Sequence variants of a minibinder against a glyoxalase family protein

The target is a glyoxalase/bleomycin resistance protein/dioxygenase from Gammaproteobacteria.

Target sequence: MTSQVSTIKQIAITVSDVDKALAFYRDILGLDFLFSAGPNLAFLNADGIRIMLSTPQGAGAVGANSILYFNVKDIETVYREFVEQGAKSEREPQLAANMEDHDLWTGFLRDPDDNLVGLMEEKARG

Starting minibinder, 76 residues: SEEELLKEIKKLIPEAKEALREKEKAIGGDPEYYKKNPAFKAAVEVFKELLKGRFPIQKPEDIIAFLKAFIKIIRQ

Predicted starting complex, target first:
């Protein structure tokens, strides 16, 4: 057996303000809330992946986070509704790739710290 | 001070361990409890990671905040 990783179990997003981050990730994007621990730490659930929101805790820094792409259905409607609720628009949904059995669509938002956040949908081809 | 925060952590850890031990005994190892209570499950996992020194929460005030939140969650 060769050593390897498997699934992602947790993603940490370093933020400047956990309450503002919750307003985006929990209240707009709709991620399941698990719990908060004081003003500097909160946990969400993204379909089995634990999301940790924290102010800097050593090596992590605001603005140095990876770009996450969240799966959605009806990306154009969802994107518009998120922006109407206050999400910062970066790039409206558009076709990103044609595949044999689906069209890949992507759009981008910015979180409260200007981290890029992707929305992604594989639209079935009629 | 940092010294006072570390003293509080040393006090809170045994309290959190005792609360967890009592709750796990009451649950009796029922796997359905963890499935039905994802915040509880996540809190316990994070607490055990912290005890093994493998969780990235490092600032004493944030450790205290976590331990207090943990005890509250366990006792619900």
């Amino acid at each position: 057996m060769t050593s390897q990783v498997s699934t992602i179990k947790q993603i940490a997003i370093t933020v400047s303000d956990v309450d503002k981050a919750l307003a985006f990730y929990r209240d707009i994007l709709g991620l399941d809330f698990l719990f908060s621990a004081g003003p500097n730490l909160a946990f969400l659930n993204a379909d089995g992946i634990r999301i940790m929101l924290s102010t800097p805790q050593g090596a992590g820094a605001v603005g140095a986070n990876s770009i996450l792409y969240f799966n959605v259905k009806d990306i154009e409607t969802v994107y518009r509704e998120f922006v109407e609720q206050g999400a910062k628009s970066e790039r409206e949904p558009q076709l990103a790739a044609n595949m044999e059995d689906h069209d890949l669509w992507t759009g981008f938002l910015r979180d409260p710290d200007d981290n890029l956040v992707g929305l992604m949908e594989e639209k079935a081809r009629g | 001070s940092e010294e006072e925060l570390l003293k509080e952590i040393k006090k809170l850890i045994p309290e959190a361990k005792e609360a967890l031990r009592e709750k796990e005994k009451a649950i009796g190892g029922d796997p359905e409890y963890y499935k039905k209570n994802p915040a509880f499950k996540a809190a316990v996992e994070v607490f055990k990671e912290l005890l093994k020194g493998r969780f990235p929460i490092q600032k004493p005030e944030d450790i205290i905040a976590f331990l207090k939140a943990f005890i509250k969650i366990i006792r619900q």

All structures and binding effects described here are predicted by computation, and none has been measured.

(1) F66D, in helix 4 of the binder, gives a large predicted loss against the starting design, which remains the running best. The phenylalanine lies against F35, A37 and L41 on the target's strands, whereas the aspartate variant cannot be placed on the target with confidence. The likely cause is that a short, charged side chain is costly to bury on this hydrophobic patch.

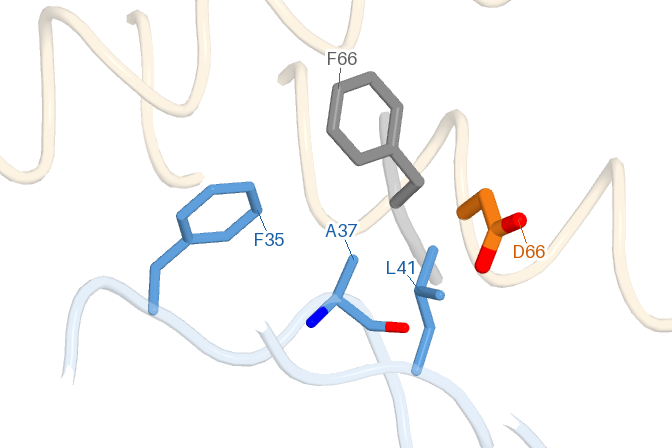
Binder edit F66D, with the old side chain in gray, the new one in orange, and target residues F35, A37 and L41 in blue. Only one of the repeated predictions is pictured each time, with dashes for its possible hydrogen bonds; the discussion ignores those that don't recur across predictions.

(2) E49Q, in helix 3, leaves predicted binding about the same and is not kept. The glutamate forms a salt bridge with target R50, while the neutral glutamine finds no lasting partner. Binder A42 gains contact with R50, and binder F66 loses target L41. This bridge seems dispensable, perhaps because binder E45 still pairs with the same arginine.

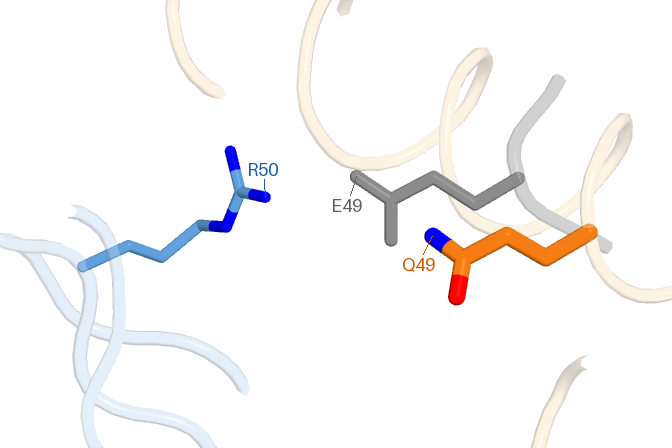
Binder edit E49Q beside target R50.

(3) Q58T, in the loop between helices 3 and 4, is computed to be favorable and enters the running best. The backbone hydrogen bond from this position to target Q57 persists, and threonine adds a hydrogen bond to that residue's backbone. A hydroxyl held close to the main chain appears better placed for this than the long, flexible glutamine.

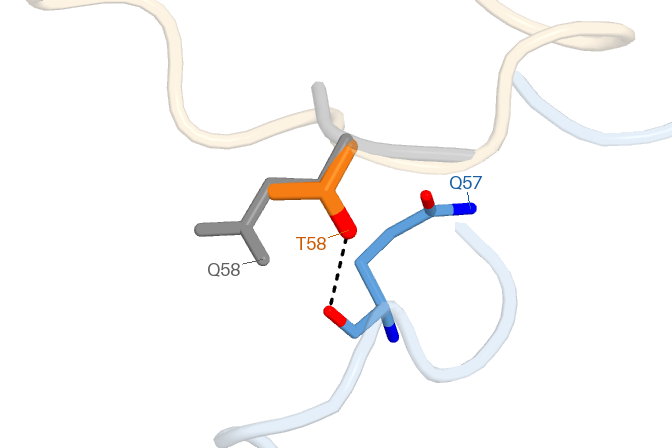
Binder edit Q58T with target Q57.

(4) A39W+K59L, in helix 3 and the loop respectively, is a poorer predicted binder and is set aside. Tryptophan rests on target L34, as alanine does. Leucine retains the lysine's packing and backbone hydrogen bond with target Q57, but its nonpolar side chain cannot bond to the backbone of target P56. That missing bond is a plausible cause, although the two edits are not tested separately.

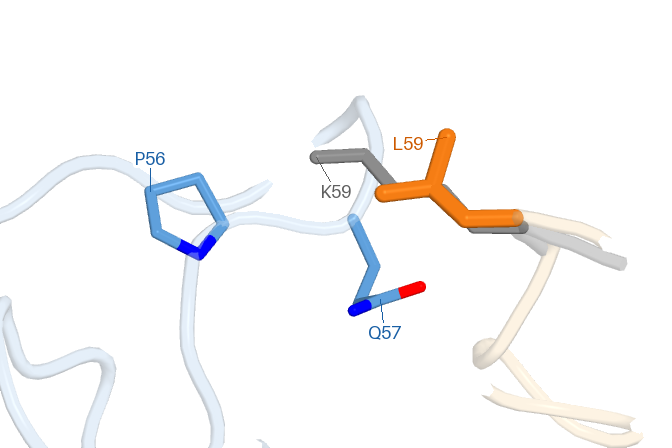
Binder edit K59L with target P56 and Q57.

(5) T58S makes no appreciable difference to predicted affinity, so threonine stays in the loop. Serine reproduces the hydrogen bonding to target Q57, including the bond to its backbone. This suggests that the hydroxyl is the useful feature at binder position 58 and that the threonine methyl group contributes little.

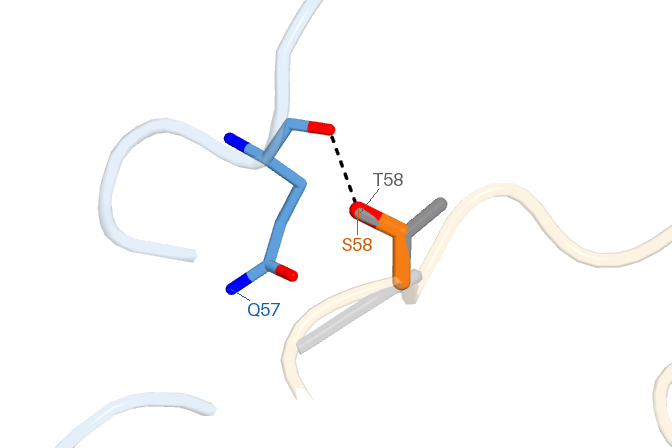
Binder edit T58S next to target Q57.

(6) The loop edit P56G is expected to enhance affinity and is carried forward. The binder's proline lies against target M52, whereas glycine only grazes target Q57, so added contact does not explain the gain. One possibility is that removing the proline ring frees the backbone and lets the neighboring loop residues settle more comfortably on the target.

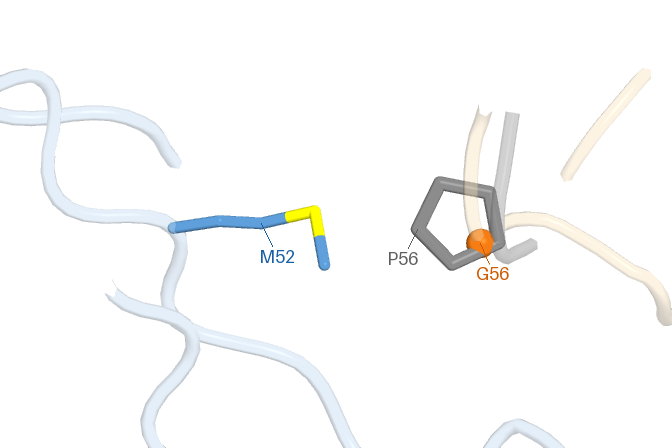
Binder edit P56G with target M52.

(7) G56W+A65M, in the loop and helix 4, is computed to be unfavorable, and neither edit is retained. Despite its size, tryptophan makes only glancing contact with target M52 and Q57. Methionine settles against target G38, where alanine merely brushes A37 and G38. The extra bulk may crowd the interface, or the loop may miss its flexible glycine, but the paired edits leave the cause open.

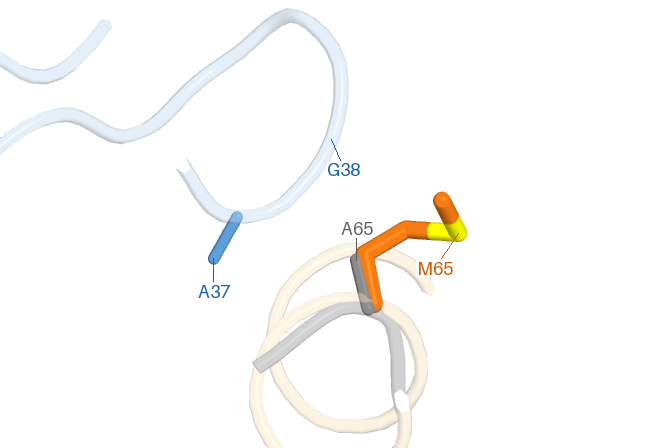
Binder edit A65M beside target A37 and G38.

(8) F55A, also in the loop, brings a predicted gain and joins Q58T and P56G in the running best. The phenylalanine's contact with target F43 disappears, and alanine sits at the edge of contact with target Q10 and M52. Binder T58, however, gains a hydrogen bond to the backbone of target G58. The smaller residue may allow a closer fit between the binder and target loops.

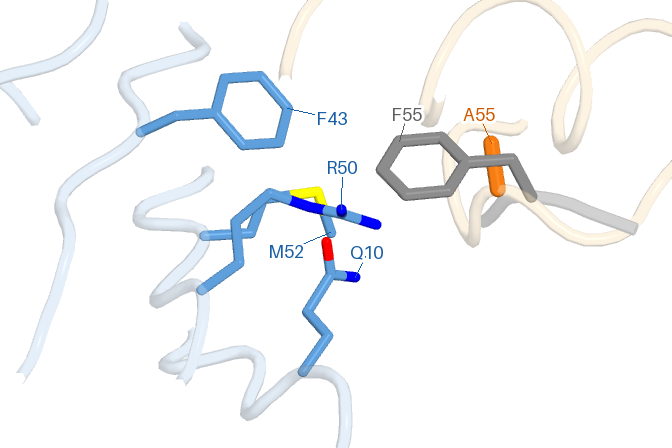
Binder edit F55A among target Q10, F43, R50 and M52.

(9) With V46W in helix 3, the design is expected to be a weaker binder, and valine is retained. Valine contacts target F43 and R50, while tryptophan spreads across L41, F43 and M52 and gives up R50. Reaching more hydrophobic residues does not help here, possibly because the indole is too large for the space between the helix and the target's strands.

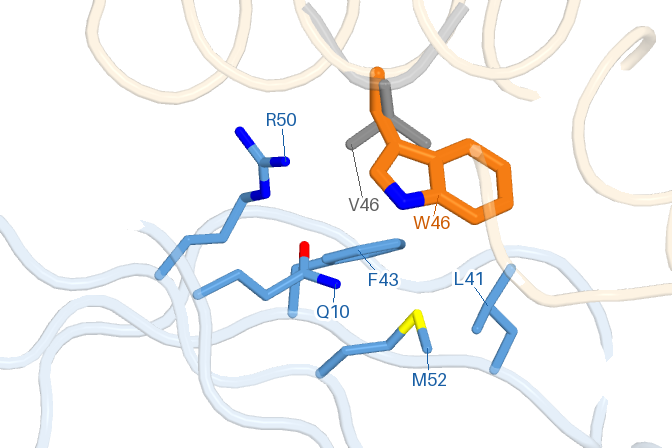
Binder edit V46W with target Q10, L41, F43, R50 and M52.

(10) E45Y+D62F, in helices 3 and 4, produces a large predicted loss and is dropped. Tyrosine leans on target R50, but the salt bridges to it from binder E45 and E49 both vanish. Phenylalanine touches target N40 and Q57 without the aspartate's hydrogen bonds to them. Binder T58 and K59 also lose their bonds to the backbones of target G58 and P56, although binder A55 gains a backbone hydrogen bond to target Q10. This broad loss of polar pairing probably explains the result, with each edit's share unresolved.

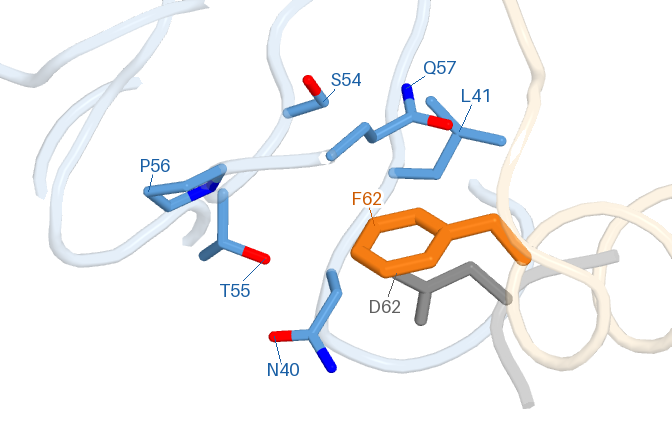
Binder edit D62F with nearby target residues, including N40, L41, P56 and Q57.

(11) P60L, at the start of helix 4, is computed to be neutral and is not adopted. Neither proline nor leucine makes sustained contact with the target. Binder K59 gains some packing against target Q57, with no evident benefit. Position 60 appears to have little direct role in the interface.

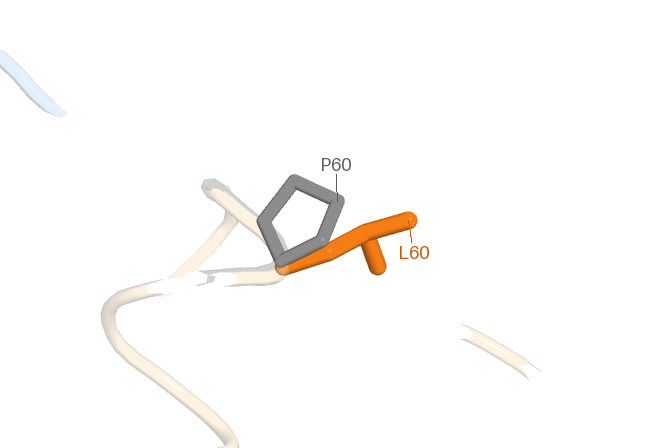
Binder edit P60L, with no target residue near enough to be drawn.

(12) V44T+F70A, in helices 3 and 4, is a better predicted binder and becomes the running best. Neither position holds a consistent target contact before or after, and the contact with target L34 simply passes from binder A39 to binder P38. The contacts do not explain the gain. The helices may sit differently against each other, but neither edit can be credited alone.

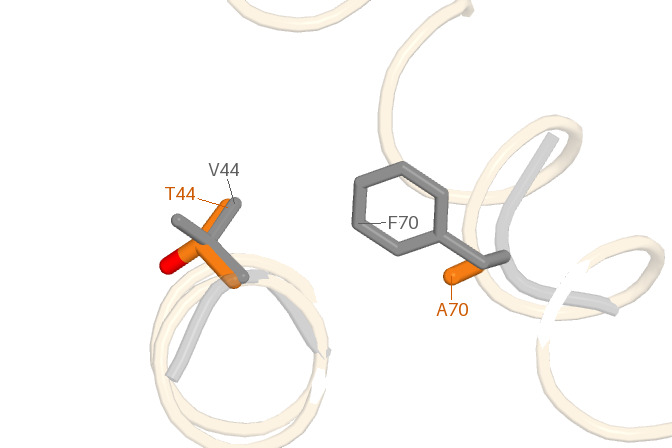
Binder edits V44T+F70A, with no target residue close enough to appear.

(13) K59Y is expected to reduce affinity, so the loop keeps its lysine. That residue bonds to the backbone of target P56 and uses its own backbone to bond to target Q57, whereas tyrosine only lies against Q57. Binder T58 also loses its bond to target G58, and binder D62 its contact with target L41. Together with the variant containing K59L, this points to a role for lysine in securing the loop's hydrogen bonds.

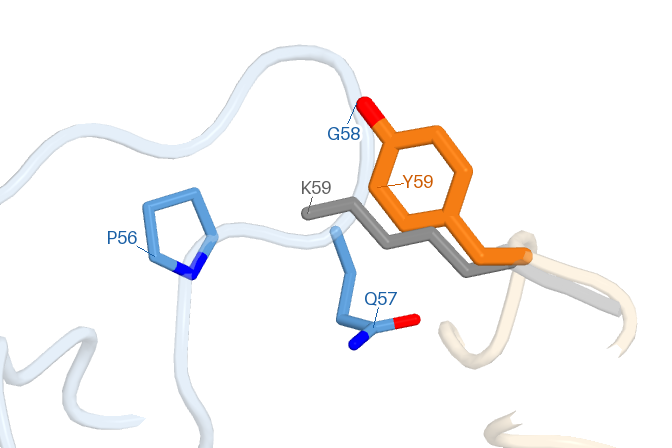
Binder edit K59Y alongside target P56, Q57 and G58.

(14) Predicted binding is essentially unchanged by I73H in helix 4, and isoleucine stays. Both side chains rest on target F35. In the histidine variant, binder F66 also reaches target F43 and binder A69 reaches F35, without a net advantage. A histidine ring seems able to stand in for an aliphatic group against this aromatic residue.

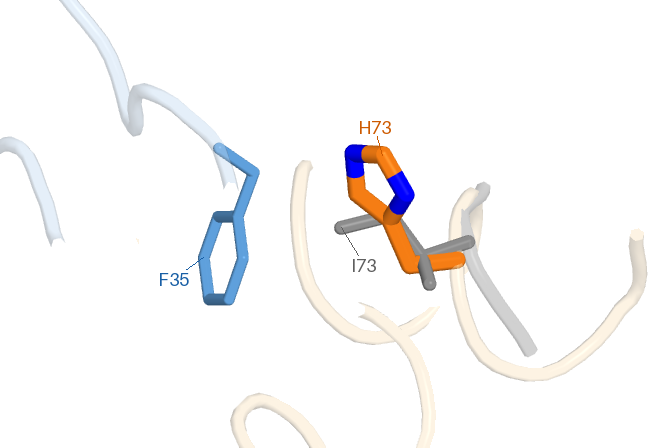
Binder edit I73H with target F35.

(15) E45K, a charge reversal in helix 3, gives neither a predicted gain nor a loss and is not kept. The salt bridge to target R50 gives way to a marginal contact. Meanwhile, binder A42 meets target L34 and F35, binder P38 leaves L34, and binder A55 gains a backbone hydrogen bond to target Q10. The new contacts may compensate, or the remaining bridge from binder E49 may suffice.

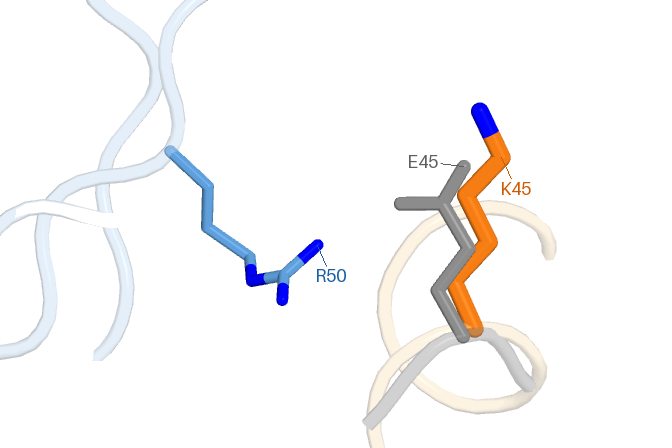
Binder edit E45K next to target R50.

(16) E45W, at the same position, is computed to be unfavorable, leaving glutamate in the running best. Tryptophan lies across target K9 and R50, and binder E49 loses its salt bridge as well, so R50 is left with neither acidic partner. Comparison with E49Q and E45K suggests that either bridge can be spared but that losing both is costly, which also fits E45Y+D62F.

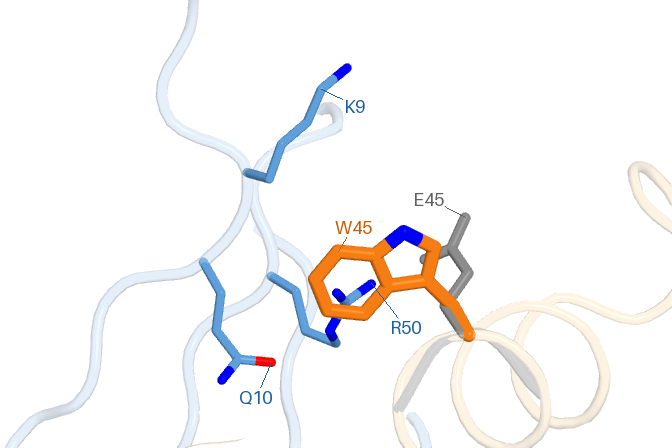
Binder edit E45W with target K9, Q10 and R50.

(17) The loop variant I57Y is expected to be a weaker binder and is set aside. Tyrosine keeps the isoleucine's contact with target L41 and extends to target Q57. Binder D62, however, loses its packing against Q57, and binder T58 its bond to target G58. Farther away, binder A42 gains target L34 and F35 as binder P38 leaves L34. The larger ring probably disturbs the fit between the two loops.

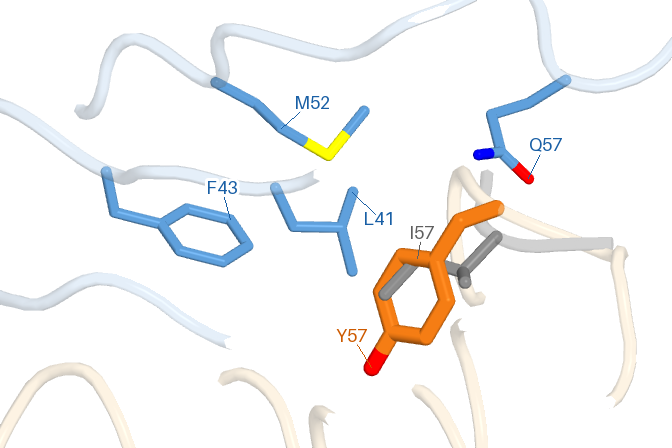
Binder edit I57Y among target L41, F43, M52 and Q57.

(18) A39I, in helix 3, has no clear effect on predicted affinity and is not carried forward. Isoleucine makes fuller contact with target L34 and F35, which alanine only skims, but binder P38 loses its hold on L34. One hydrophobic contact seems to be traded for another.

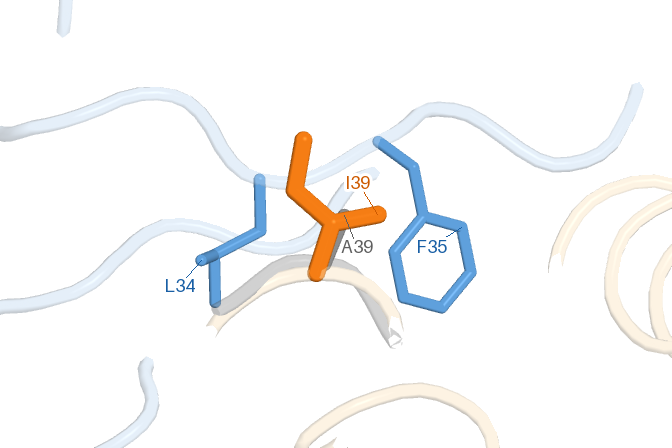
Binder edit A39I beside target L34 and F35.

(19) F66L, in helix 4, is computed to be about neutral, and the running best stands. Phenylalanine at this stage rests on target F35, while leucine contacts both F35 and A37. Binder I57 gains target M52, binder A42 gains target L34 and F35, and binder P38 loses L34. Set against F66D, the result suggests that position 66 needs a hydrophobic side chain, though not necessarily an aromatic one.

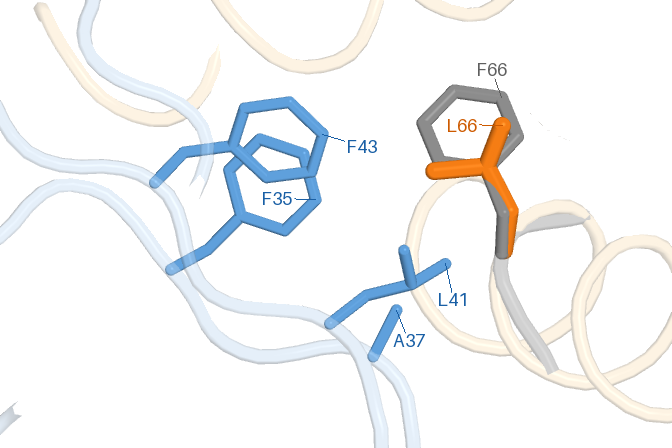
Binder edit F66L with target F35, A37, L41 and F43.

The best design overall is variant 12, which carries V44T+F55A+P56G+Q58T+F70A. It shows a large predicted gain over the starting design, and its interface is modelled with confidence.

Final sequence: SEEELLKEIKKLIPEAKEALREKEKAIGGDPEYYKKNPAFKAATEVFKELLKGRAGITKPEDIIAFLKAAIKIIRQ

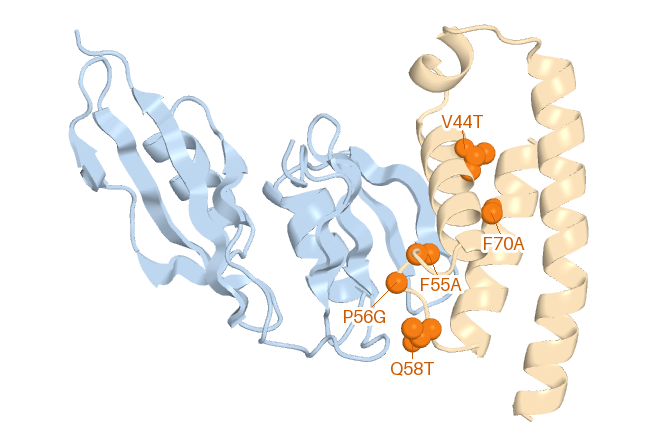
The whole final complex, with the target in pale blue, the binder in pale orange, and side chains that differ from the start as orange spheres.

Against this target, the predictions favor moderately sized hydrophobic side chains over the strands. Binder A43, F66 and I73 gather around target F35, while binder P38, V46, I57 and A69 cover target L34, F43, L41 and A37, respectively. Leucine is tolerated at binder position 66 and histidine at 73. Aspartate at 66 is strongly disfavored, and tryptophan at 46 and tyrosine at 57 are predicted losses despite their wider reach.

At the target's loops, the predictions favor hydrogen bonding: a small hydroxyl side chain at binder position 58, lysine at 59 and probably aspartate at 62, which together engage target N40, P56, Q57 and G58. Alanine at binder position 55 and glycine at 56 are preferred, perhaps because they let these bonds form with less strain. Away from the contact surface, V44T+F70A is favorable as a pair.

Target R50 appears to need at least one acidic partner, at binder position 45 or 49. The main thing to avoid, according to the predictions, is exchanging these salt bridges and hydrogen bonds for bulk, since every variant that introduces tryptophan, tyrosine or phenylalanine at the interface is a poorer predicted binder.